# A nanobody against a Gammaproteobacterial monooxygenase: reading the interface residue by residue

## The site and the starting binder

The most distinctive feature of this site is an exposed arginine on a helix, a positive charge beside a patch rich in methionine. The target is an antibiotic biosynthesis monooxygenase from Gammaproteobacteria, and the sequence studied may be only one domain of it. The binder is a nanobody, and residues are numbered sequentially along each chain.

Target sequence: MSYQLIVQFKVKDGKADQFVEIMQNAKSRIAEAPGCQGVEVLLSADNPNKVVLSEVWETTELHDQYAAKMRESGSMDQMATFLDGMPESEIFEIK

Starting nanobody sequence: EVQLVESGGGVVQPGGSLRLSCVASRIDYRLYVMAWYRQTPGNQRDWLATIWLSGITAYADSVKGRFTVSRDNAKNTVYLQMNSLRPEDTALYYCRDFDYDYWGQGTLVTVSS

Modelled complex:
Amino acid sequence: MSYQLIVQFKVKDGKADQFVEIMQNAKSRIAEAPGCQGVEVLLSADNPNKVVLSEVWETTELHDQYAAKMRESGSMDQMATFLDGMPESEIFEIK
Amino acid sequence: EVQLVESGGGVVQPGGSLRLSCVASRIDYRLYVMAWYRQTPGNQRDWLATIWLSGITAYADSVKGRFTVSRDNAKNTVYLQMNSLRPEDTALYYCRDFDYDYWGQGTLVTVSS
């Protein structure tokens, strides 16, 4: 059984290309984390400022370990200046 | 279980100021990426401001220049300084934790003459 995490970002006008590049660079690091089974960076076809990070995890525990490590390092602060709000996240069980 | 606790709401005249505070119910829970929202009856919660661990901030256009979010990491507390208050700022104010999606019960701000 695996889990999909969806994180939605509202990006400042004119910053989406730069933000996507940052997310593409982070993608390989996330994909190497224990339990990660896939990562995709999505740009909304209808909203040029909406970016989605989709991650697939073997267990929620393995995702939580990775997230705690990123939280402690402050790595998420790199994103802050590109964003126009708080990111939204939800994790789903893949059936 | 962690709950967020907002405080500092009250009744104030137009043009006045209030400072709201947000703390966690457990002293060992470190606040990380935090945001302030507000809600009027019958409406969705509106995002106002976000603050990251390093102190970087973002604001909704409706409050930019009047509201300031800040943090004191030594006290594990996040603040919302509200200046030049208007009657339309009357609402229930919430803080929110991004990582675990915790919310408080809110603190009421009433701006009226």

The arginine is R71 of the target. Farther along the helical part of the site come M76, D77 and A80, and a neighboring loop carries D84, G85, M86 and P87. E88 and S89 follow on a strand. The site therefore offers one strong positive charge, two acidic residues within reach, and greasy methionine surface between them.

In the starting model, the nanobody met R71 with CDR1 and CDR3: the backbone of R30 hydrogen-bonded to it, Y32 lay against it, and D99 formed a salt bridge with it. In CDR2, S54 hydrogen-bonded to D77 through both backbone and side chain, while W52 and I56 covered A80. F98 in CDR3 touched M76, M86, P87 and S89. R96 paired with E88, and A35, T50 and W47 filled in around the M86 loop.

All of this is computed: the structures are models, and every effect described below comes from how a structure prediction model scored the interface, not from an experiment.

## D77 under CDR2, R71 under CDR1

The first design combined S54H and I56V, both in CDR2. Their joint effect on binding was predicted to be detrimental, so the starting nanobody remained the best design so far. S54 had held D77 through two hydrogen bonds, and I56 had rested on A80. The model gave no trustworthy placement for the new side chains, so their contacts cannot be described. Histidine is much bulkier than serine, which may have made it a poor fit beside D77.

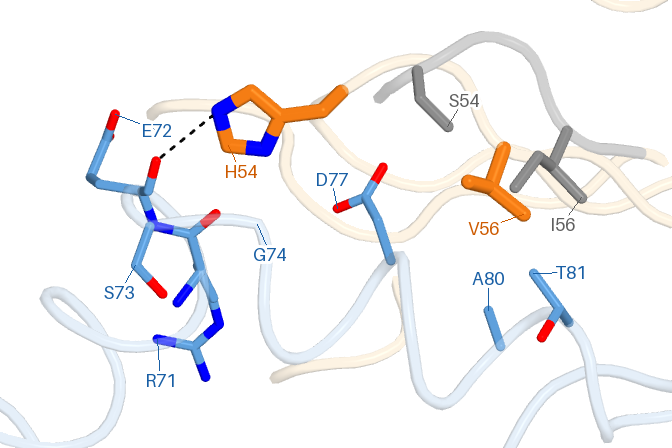
Close-up of S54H and I56V, with the old side chains in gray, the new ones in orange and target residues including R71, D77 and A80 in blue. Only one of the repeated predictions is pictured each time, with dashes for its possible hydrogen bonds; a bond that most other predictions lack is treated as absent in the text.

The next design carried R30S and Y32D in CDR1 and D101G in CDR3. It was predicted to bind more weakly than the best design so far and was set aside. Y32 had lain across R71 and M76, R30 had contributed a backbone hydrogen bond to R71, and D101 had no steady contact with the target. The altered interface could not be modeled reliably. Aspartate has no aromatic ring, and its charge is a poor match for a methionine such as M76, so Y32D may account for part of the loss.

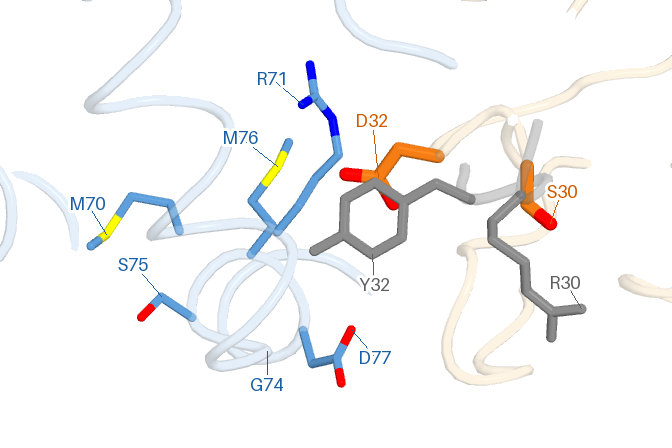
Close-up of Y32D and R30S, with target residues including R71, M76 and D77.

## The aromatic residue at position 98 and its neighbors

Y29F, F98L and D99N came together in the following design. Relative to the best design so far, they made the nanobody a much poorer predicted binder of the target, and none was kept. Y29 had only grazed R71, but F98 had spanned M76, M86, P87 and S89, and D99 had formed the salt bridge with R71. No dependable pose emerged for the variant. Asparagine is neutral and cannot form that salt bridge, a likely contributor, although the three mutations were not separated.

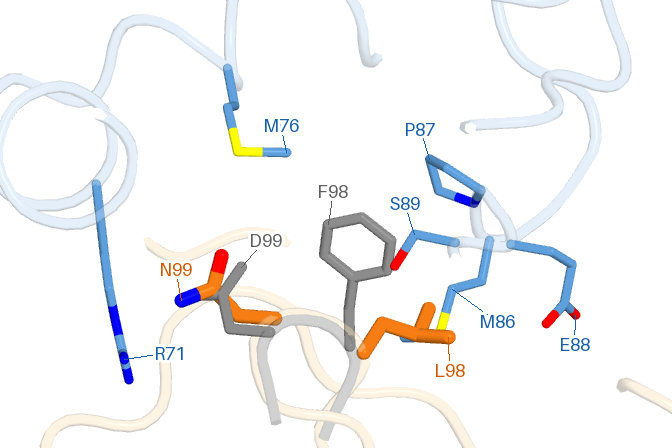
Close-up of F98L and D99N, with the variant laid onto the earlier design's pose and target residues including R71, M76, M86 and S89.

V33M, L53Y and F98V were modeled next, and together they appeared to impair binding severely. The best design so far was unchanged. V33 had made slight contact with M86 and L53 with D77, so F98 was the most heavily engaged of the three. The new contacts were too uncertain to read. Valine is smaller than phenylalanine and lacks its ring, so it probably covered less of the M76 and M86 surface.

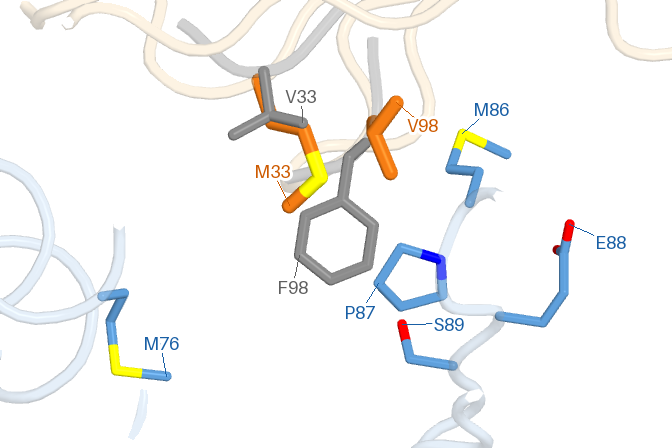
Close-up of F98V and V33M, with target residues including M76, M86, P87 and S89.

In comparison to the best design so far, the nanobody carrying A35I, L53M and Y100F showed a large predicted loss of affinity, and it was not carried forward. A35 had rested on M86, while L53 and Y100 had made only marginal contact with D77 and R71. The variant's binding pose was unresolved. Isoleucine is considerably larger than alanine and may have been hard to accommodate against M86, but the other two mutations could also have contributed.

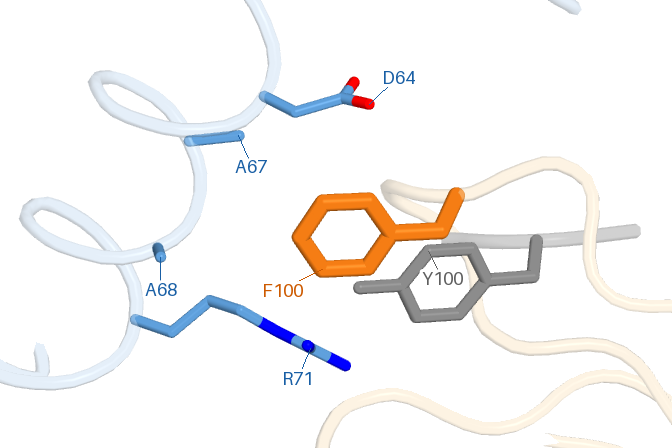
Close-up of Y100F, with target residues D64, A67, A68 and R71.

I56V and F98Y formed the next pair. Their effect on binding was predicted to be neutral, so I56 and F98 stayed in the best design so far. Here the contacts could be read: V56 still rested on A80, and Y98 touched the same four residues as F98 had, namely M76, M86, P87 and S89. S54 also gained packing against D77. Tyrosine keeps the aromatic ring, which probably explains why this surface stayed covered.

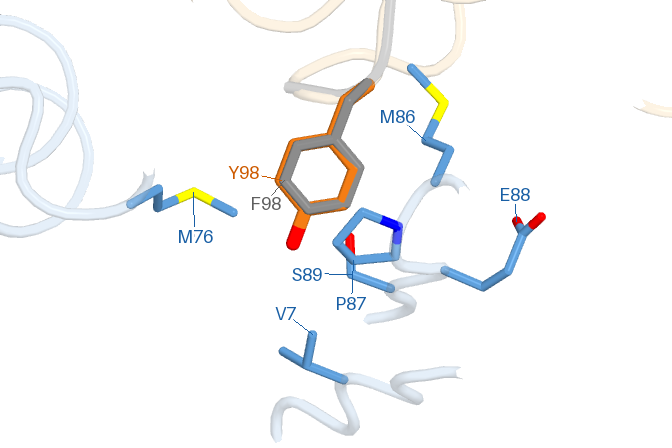
Close-up of F98Y, with target residues including M76, M86, P87 and S89.

## Around R71 and E88

Y32G and S54H were then evaluated together. This nanobody was predicted to bind far more weakly than the best design so far, which again stood. The pair altered both the tyrosine lying on R71 and M76 and the serine hydrogen-bonded to D77. Neither replacement could be placed with confidence. Glycine has no side chain with which to cover R71 or M76, so a loss there is a reasonable inference, though the histidine may have added to it.

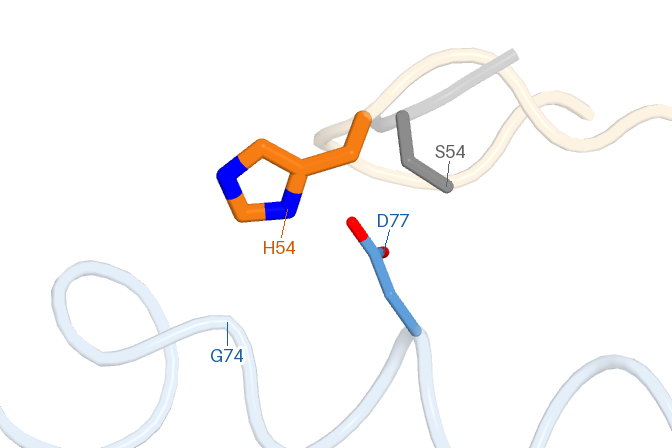
Close-up of S54H, with target residues G74 and D77.

Relative to the best design so far, R96M and Y100Q made the nanobody a much poorer predicted binder, and both were dropped. R96 had packed on M86 and formed a salt bridge with E88, while Y100 had barely reached R71. Methionine carries no charge and cannot replace the salt bridge. Even so, without a reliable model of the variant, the contacts do not show whether that loss, the change at Y100 or both drove the result.

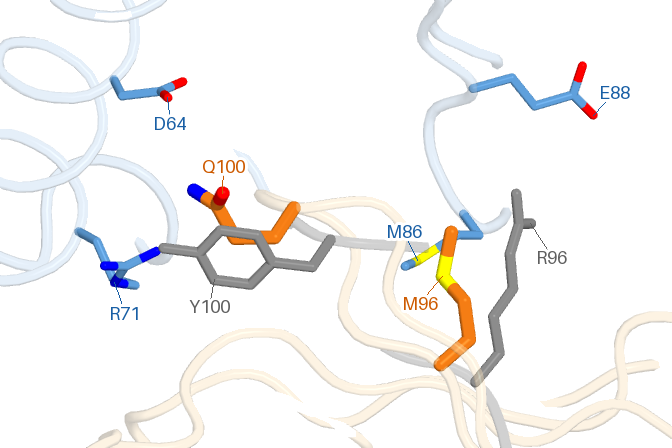
Close-up of R96M and Y100Q, with target residues D64, R71, M86 and E88.

The next modeled combination was Y29F, F98L and D99E, and it appeared to impair binding to the target. The best design so far was retained. This time the interface was readable. E99 kept the salt bridge with R71 but no longer packed on it, and L98 kept M76, M86 and P87 but lost S89. The R30 backbone hydrogen bond to R71 disappeared, as did the packing of W47 on D84 and of R96 on M86. L31 gained contact with R71 and E72. Preserving the negative charge was evidently not enough to offset the combined changes.

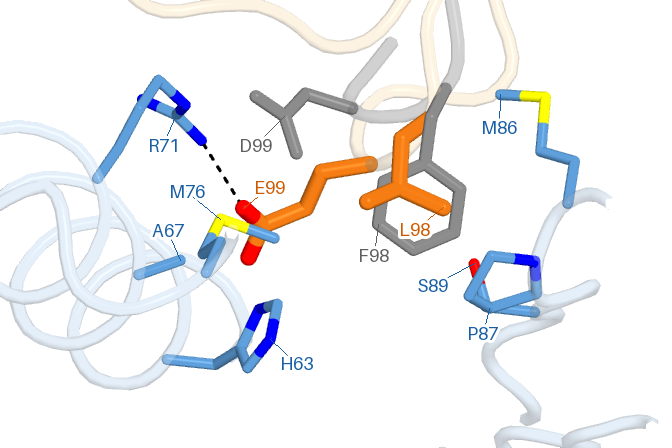
Close-up of F98L and D99E, with target residues including R71, M76, M86 and S89.

Y32D returned in another design, now paired with F98Y. In comparison to the best design so far, this nanobody showed a predicted loss of affinity and was not adopted. Its pose was too uncertain for contacts to be assigned. F98Y had been neutral alongside I56V, which points toward Y32D as the weaker element. As before, aspartate offers no ring to lie over R71 and M76.

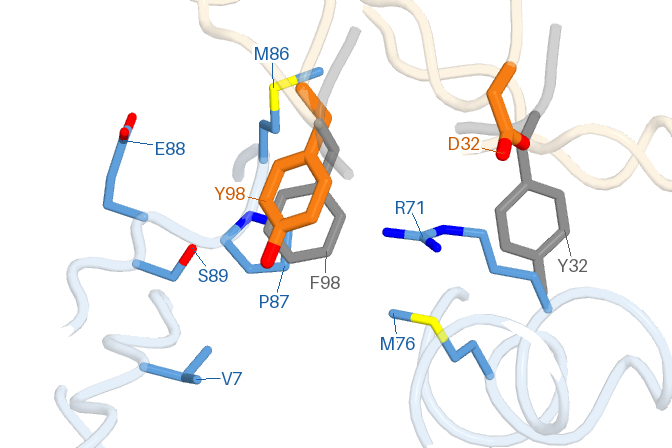
Close-up of F98Y and Y32D, with target residues including R71, M76, M86 and S89.

## The methionine patch and its borders

V33I, R96D and F98Y were combined next. Their effect on binding was predicted to be favorable, and all three were carried forward in a new best design so far. I33 now packed on M76 and M86, where V33 had only brushed M86. D96 still packed on M86 but gave up the salt bridge with E88, Y98 kept all four of its contacts, and T50 gained G85. The larger isoleucine probably covered more methionine surface. The contacts do not explain why aspartate was tolerated near E88, and the three effects were not isolated.

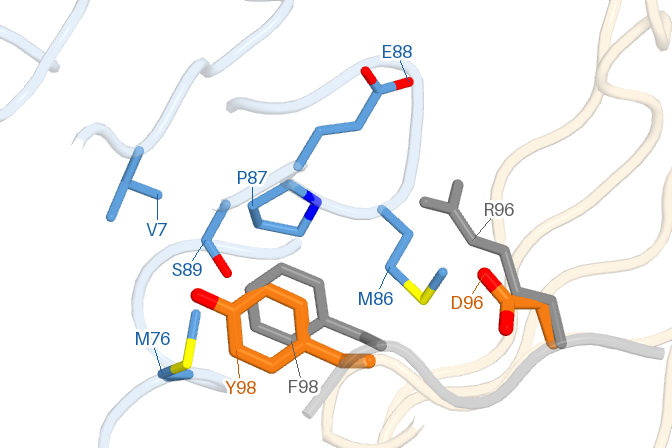
Close-up of F98Y and R96D, with target residues including M76, M86, E88 and S89.

Y29V and S54N were evaluated on this new background. The resulting nanobody was predicted to bind far more weakly than the best design so far, and neither mutation was kept. In the parent, Y29 hydrogen-bonded to R71 and packed on it, while S54 bonded to D77 through backbone and side chain. The variant yielded no reliable contacts. Asparagine is polar, like serine, but larger, so polarity alone may not satisfy the position beside D77.

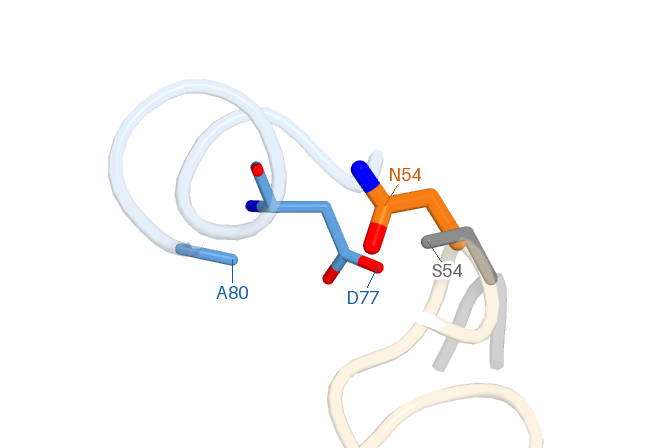
Close-up of S54N, with the variant laid onto the earlier design's pose and target residues D77 and A80.

Relative to the best design so far, Y32N and L53I made the nanobody a poorer predicted binder, so Y32 and L53 remained. N32 still packed on R71, but without an aromatic ring, which may have weakened the contact. I53 packed on R71 and lost the backbone hydrogen bond that L53 had made to D77. Elsewhere, Y29 lost its hydrogen bond to R71 and I56 lost T81.

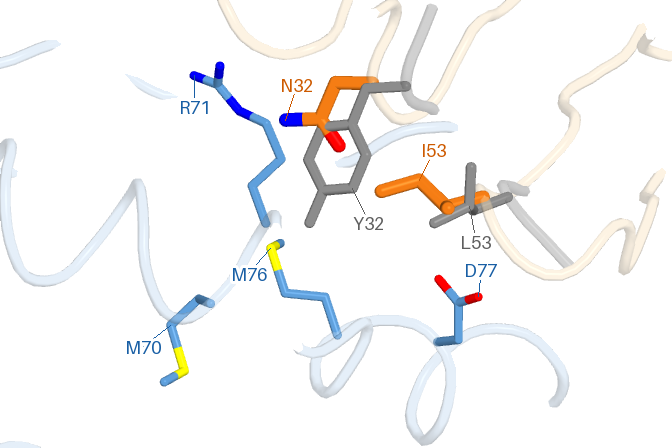
Close-up of Y32N and L53I, with target residues M70, R71, M76 and D77.

## The outer parts of CDR1 and CDR2

L31P in CDR1 and A58G in CDR2 were modeled together, and they appeared to enhance binding to the target. Both entered the best design so far. Neither residue had been a strong contact: L31 had skimmed R71, and P31 had no steady partner, while position 58 shifted from a faint touch on L83 to one on A80. Around them, Y32 gained a hydrogen bond to D77, I33 gained P87 and W52 gained M79. Against that, Y29 and the R30 backbone lost their hydrogen bonds to R71, and I33 lost M76. This mixed exchange does not clearly explain the gain.

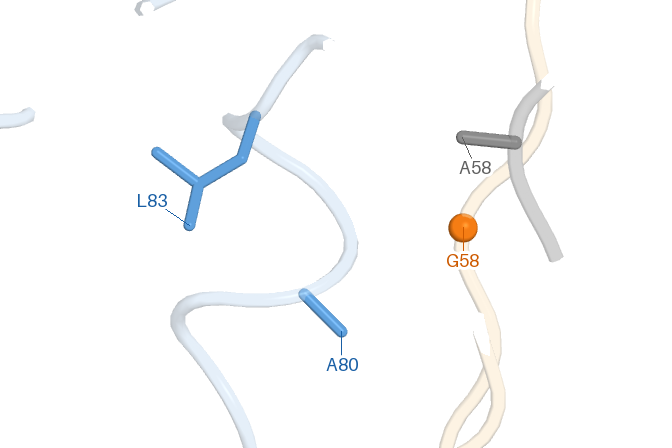
Close-up of A58G, with target residues A80 and L83.

In comparison to the best design so far, the nanobody with L53V and D97E showed a predicted loss of affinity, and L53 and D97 were retained. On paper it gained attractive contacts: a backbone hydrogen bond from V53 to D77, a salt bridge from E97 to R71, and a hydrogen bond from the T50 side chain to the backbone of M86. It lost the Y32 hydrogen bond to D77, and W52 exchanged M79 for M76 while I33 exchanged P87 for M76. The contacts do not account for the result, a reminder that adding polar interactions does not guarantee a better prediction.

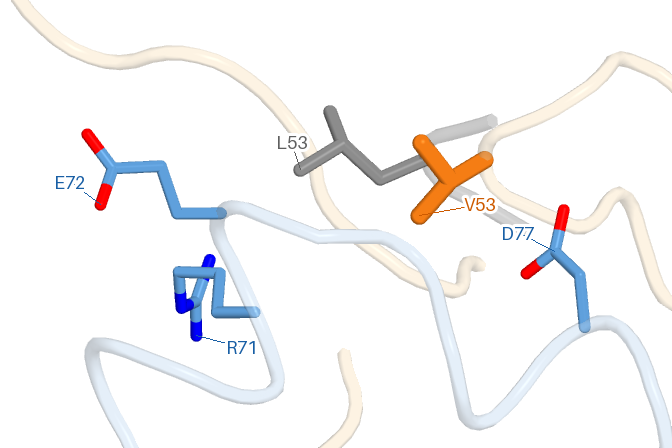
Close-up of L53V, with target residues R71, E72 and D77.

S54R, D97G and Y98L followed as a trio. Their effect on binding was predicted to be strongly detrimental, leaving the best design so far in place. S54 had been bonded to and packed on D77, and Y98 had packed on M86 and P87 while hydrogen-bonding to S89. D97 had made only a weak approach to M86. The new arrangement could not be resolved. Leucine has neither an aromatic ring nor a hydrogen-bonding side chain, so Y98L plausibly removed useful interactions, though its share of the loss is unknown.

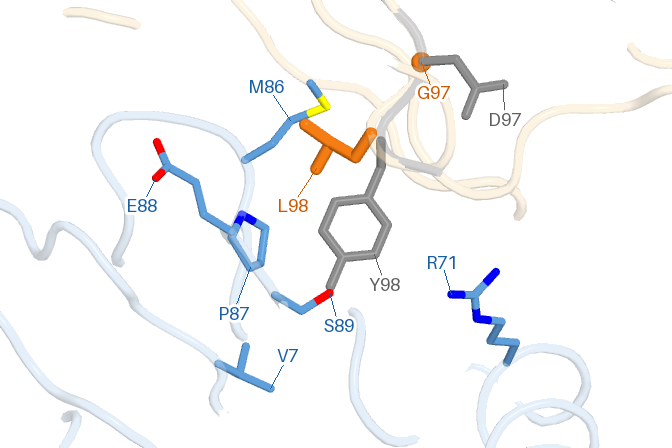
Close-up of Y98L and D97G, with the variant laid onto the earlier design's pose and target residues including R71, M86, P87 and S89.

## CDR2 from Q78 to K12

I56V and Y59R were evaluated next, both in CDR2. This nanobody was predicted to bind more strongly than the best design so far, and both mutations were carried forward. V56 kept the packing of I56 on D77 and Q78, and R59 kept the backbone hydrogen bond to K12 that Y59 had made. W52 gained M76, while Y32 lost its hydrogen bond to D77. Because the direct contacts at both mutated positions were conserved, they offer no clear reason for the improvement.

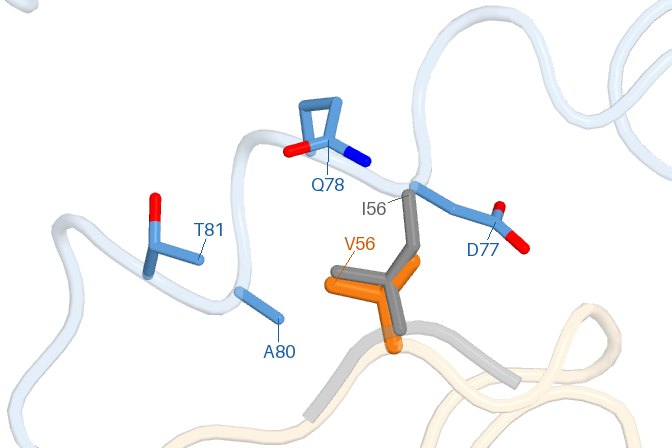
Close-up of I56V, with target residues D77, Q78, A80 and T81.

A35G, S54G and V56E were then tested as a group. Relative to the best design so far, they made the nanobody a much poorer predicted binder, and all three were rejected. A35 had packed on M86, S54 had engaged D77 by hydrogen bonds and packing, and V56 had covered D77 and Q78. No credible set of replacement contacts was available. Glutamate at position 56 would bring a negative charge near the negative D77, a likely source of repulsion, but the two glycines may also have contributed.

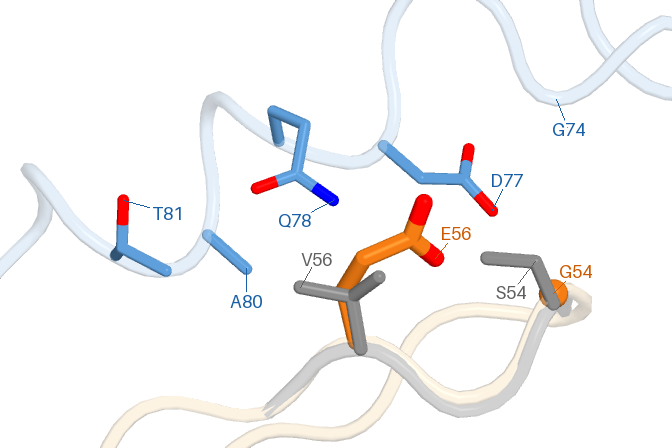
Close-up of V56E and S54G, with the variant laid onto the earlier design's pose and target residues including D77, Q78 and A80.

## The complete binder

The overall best was the design that added I56V and Y59R to the earlier V33I, R96D, F98Y, L31P and A58G. It was predicted to be a far better binder than the starting nanobody, with a confidently modeled interface.

Final nanobody sequence: EVQLVESGGGVVQPGGSLRLSCVASRIDYRPYIMAWYRQTPGNQRDWLATIWLSGVTGRADSVKGRFTVSRDNAKNTVYLQMNSLRPEDTALYYCDDYDYDYWGQGTLVTVSS

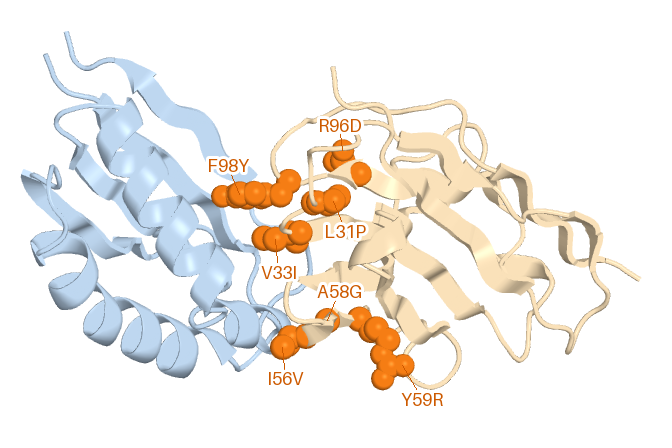
The whole final complex, with the target in pale blue, the binder in pale orange and the side chains that differ from the start as orange spheres.

## What this target wants from a binder

The predictions favor a binder that keeps a small polar residue against D77. S54 held this place throughout with hydrogen bonds and packing, and every design that replaced it, with histidine, asparagine, arginine or glycine, fared worse. Other mutations were always present, so the case for serine is strong but not isolated.

Near R71, they favor an aromatic residue at position 32 and an acidic one at position 99. Aspartate, glycine and asparagine at 32 all appeared in weaker designs. At 99, asparagine gave up the charge and glutamate kept it, yet both came in losing combinations, so D99 is the safer choice.

Over M86 and P87, position 98 wants an aromatic side chain. Phenylalanine and tyrosine both served, while leucine and valine appeared only in poorer designs. I33 adds nonpolar cover, and A35 suits its place on M86: designs with the larger isoleucine or the smaller glycine there both did badly. W52 spans M76, D77, M79, A80 and P87 in the final model, and W47 covers D84 and G85. Neither tryptophan was varied, so their importance is inferred from contacts alone.

At position 56, a modest nonpolar residue such as valine is favored next to D77 and Q78, and a negative charge is best avoided. At the K12 edge, the backbone of R59 and the salt bridge from D61 provide anchoring, but the benefit of arginine itself remains unexplained. The same caution applies to D96, P31 and G58, which arrived in favorable combinations without being tested alone.

The broad lesson is to cover the methionines, answer R71 with an aromatic ring and a negative charge, and leave the fit around D77 undisturbed. These are computed preferences, and only experiments can show whether any of these nanobodies binds.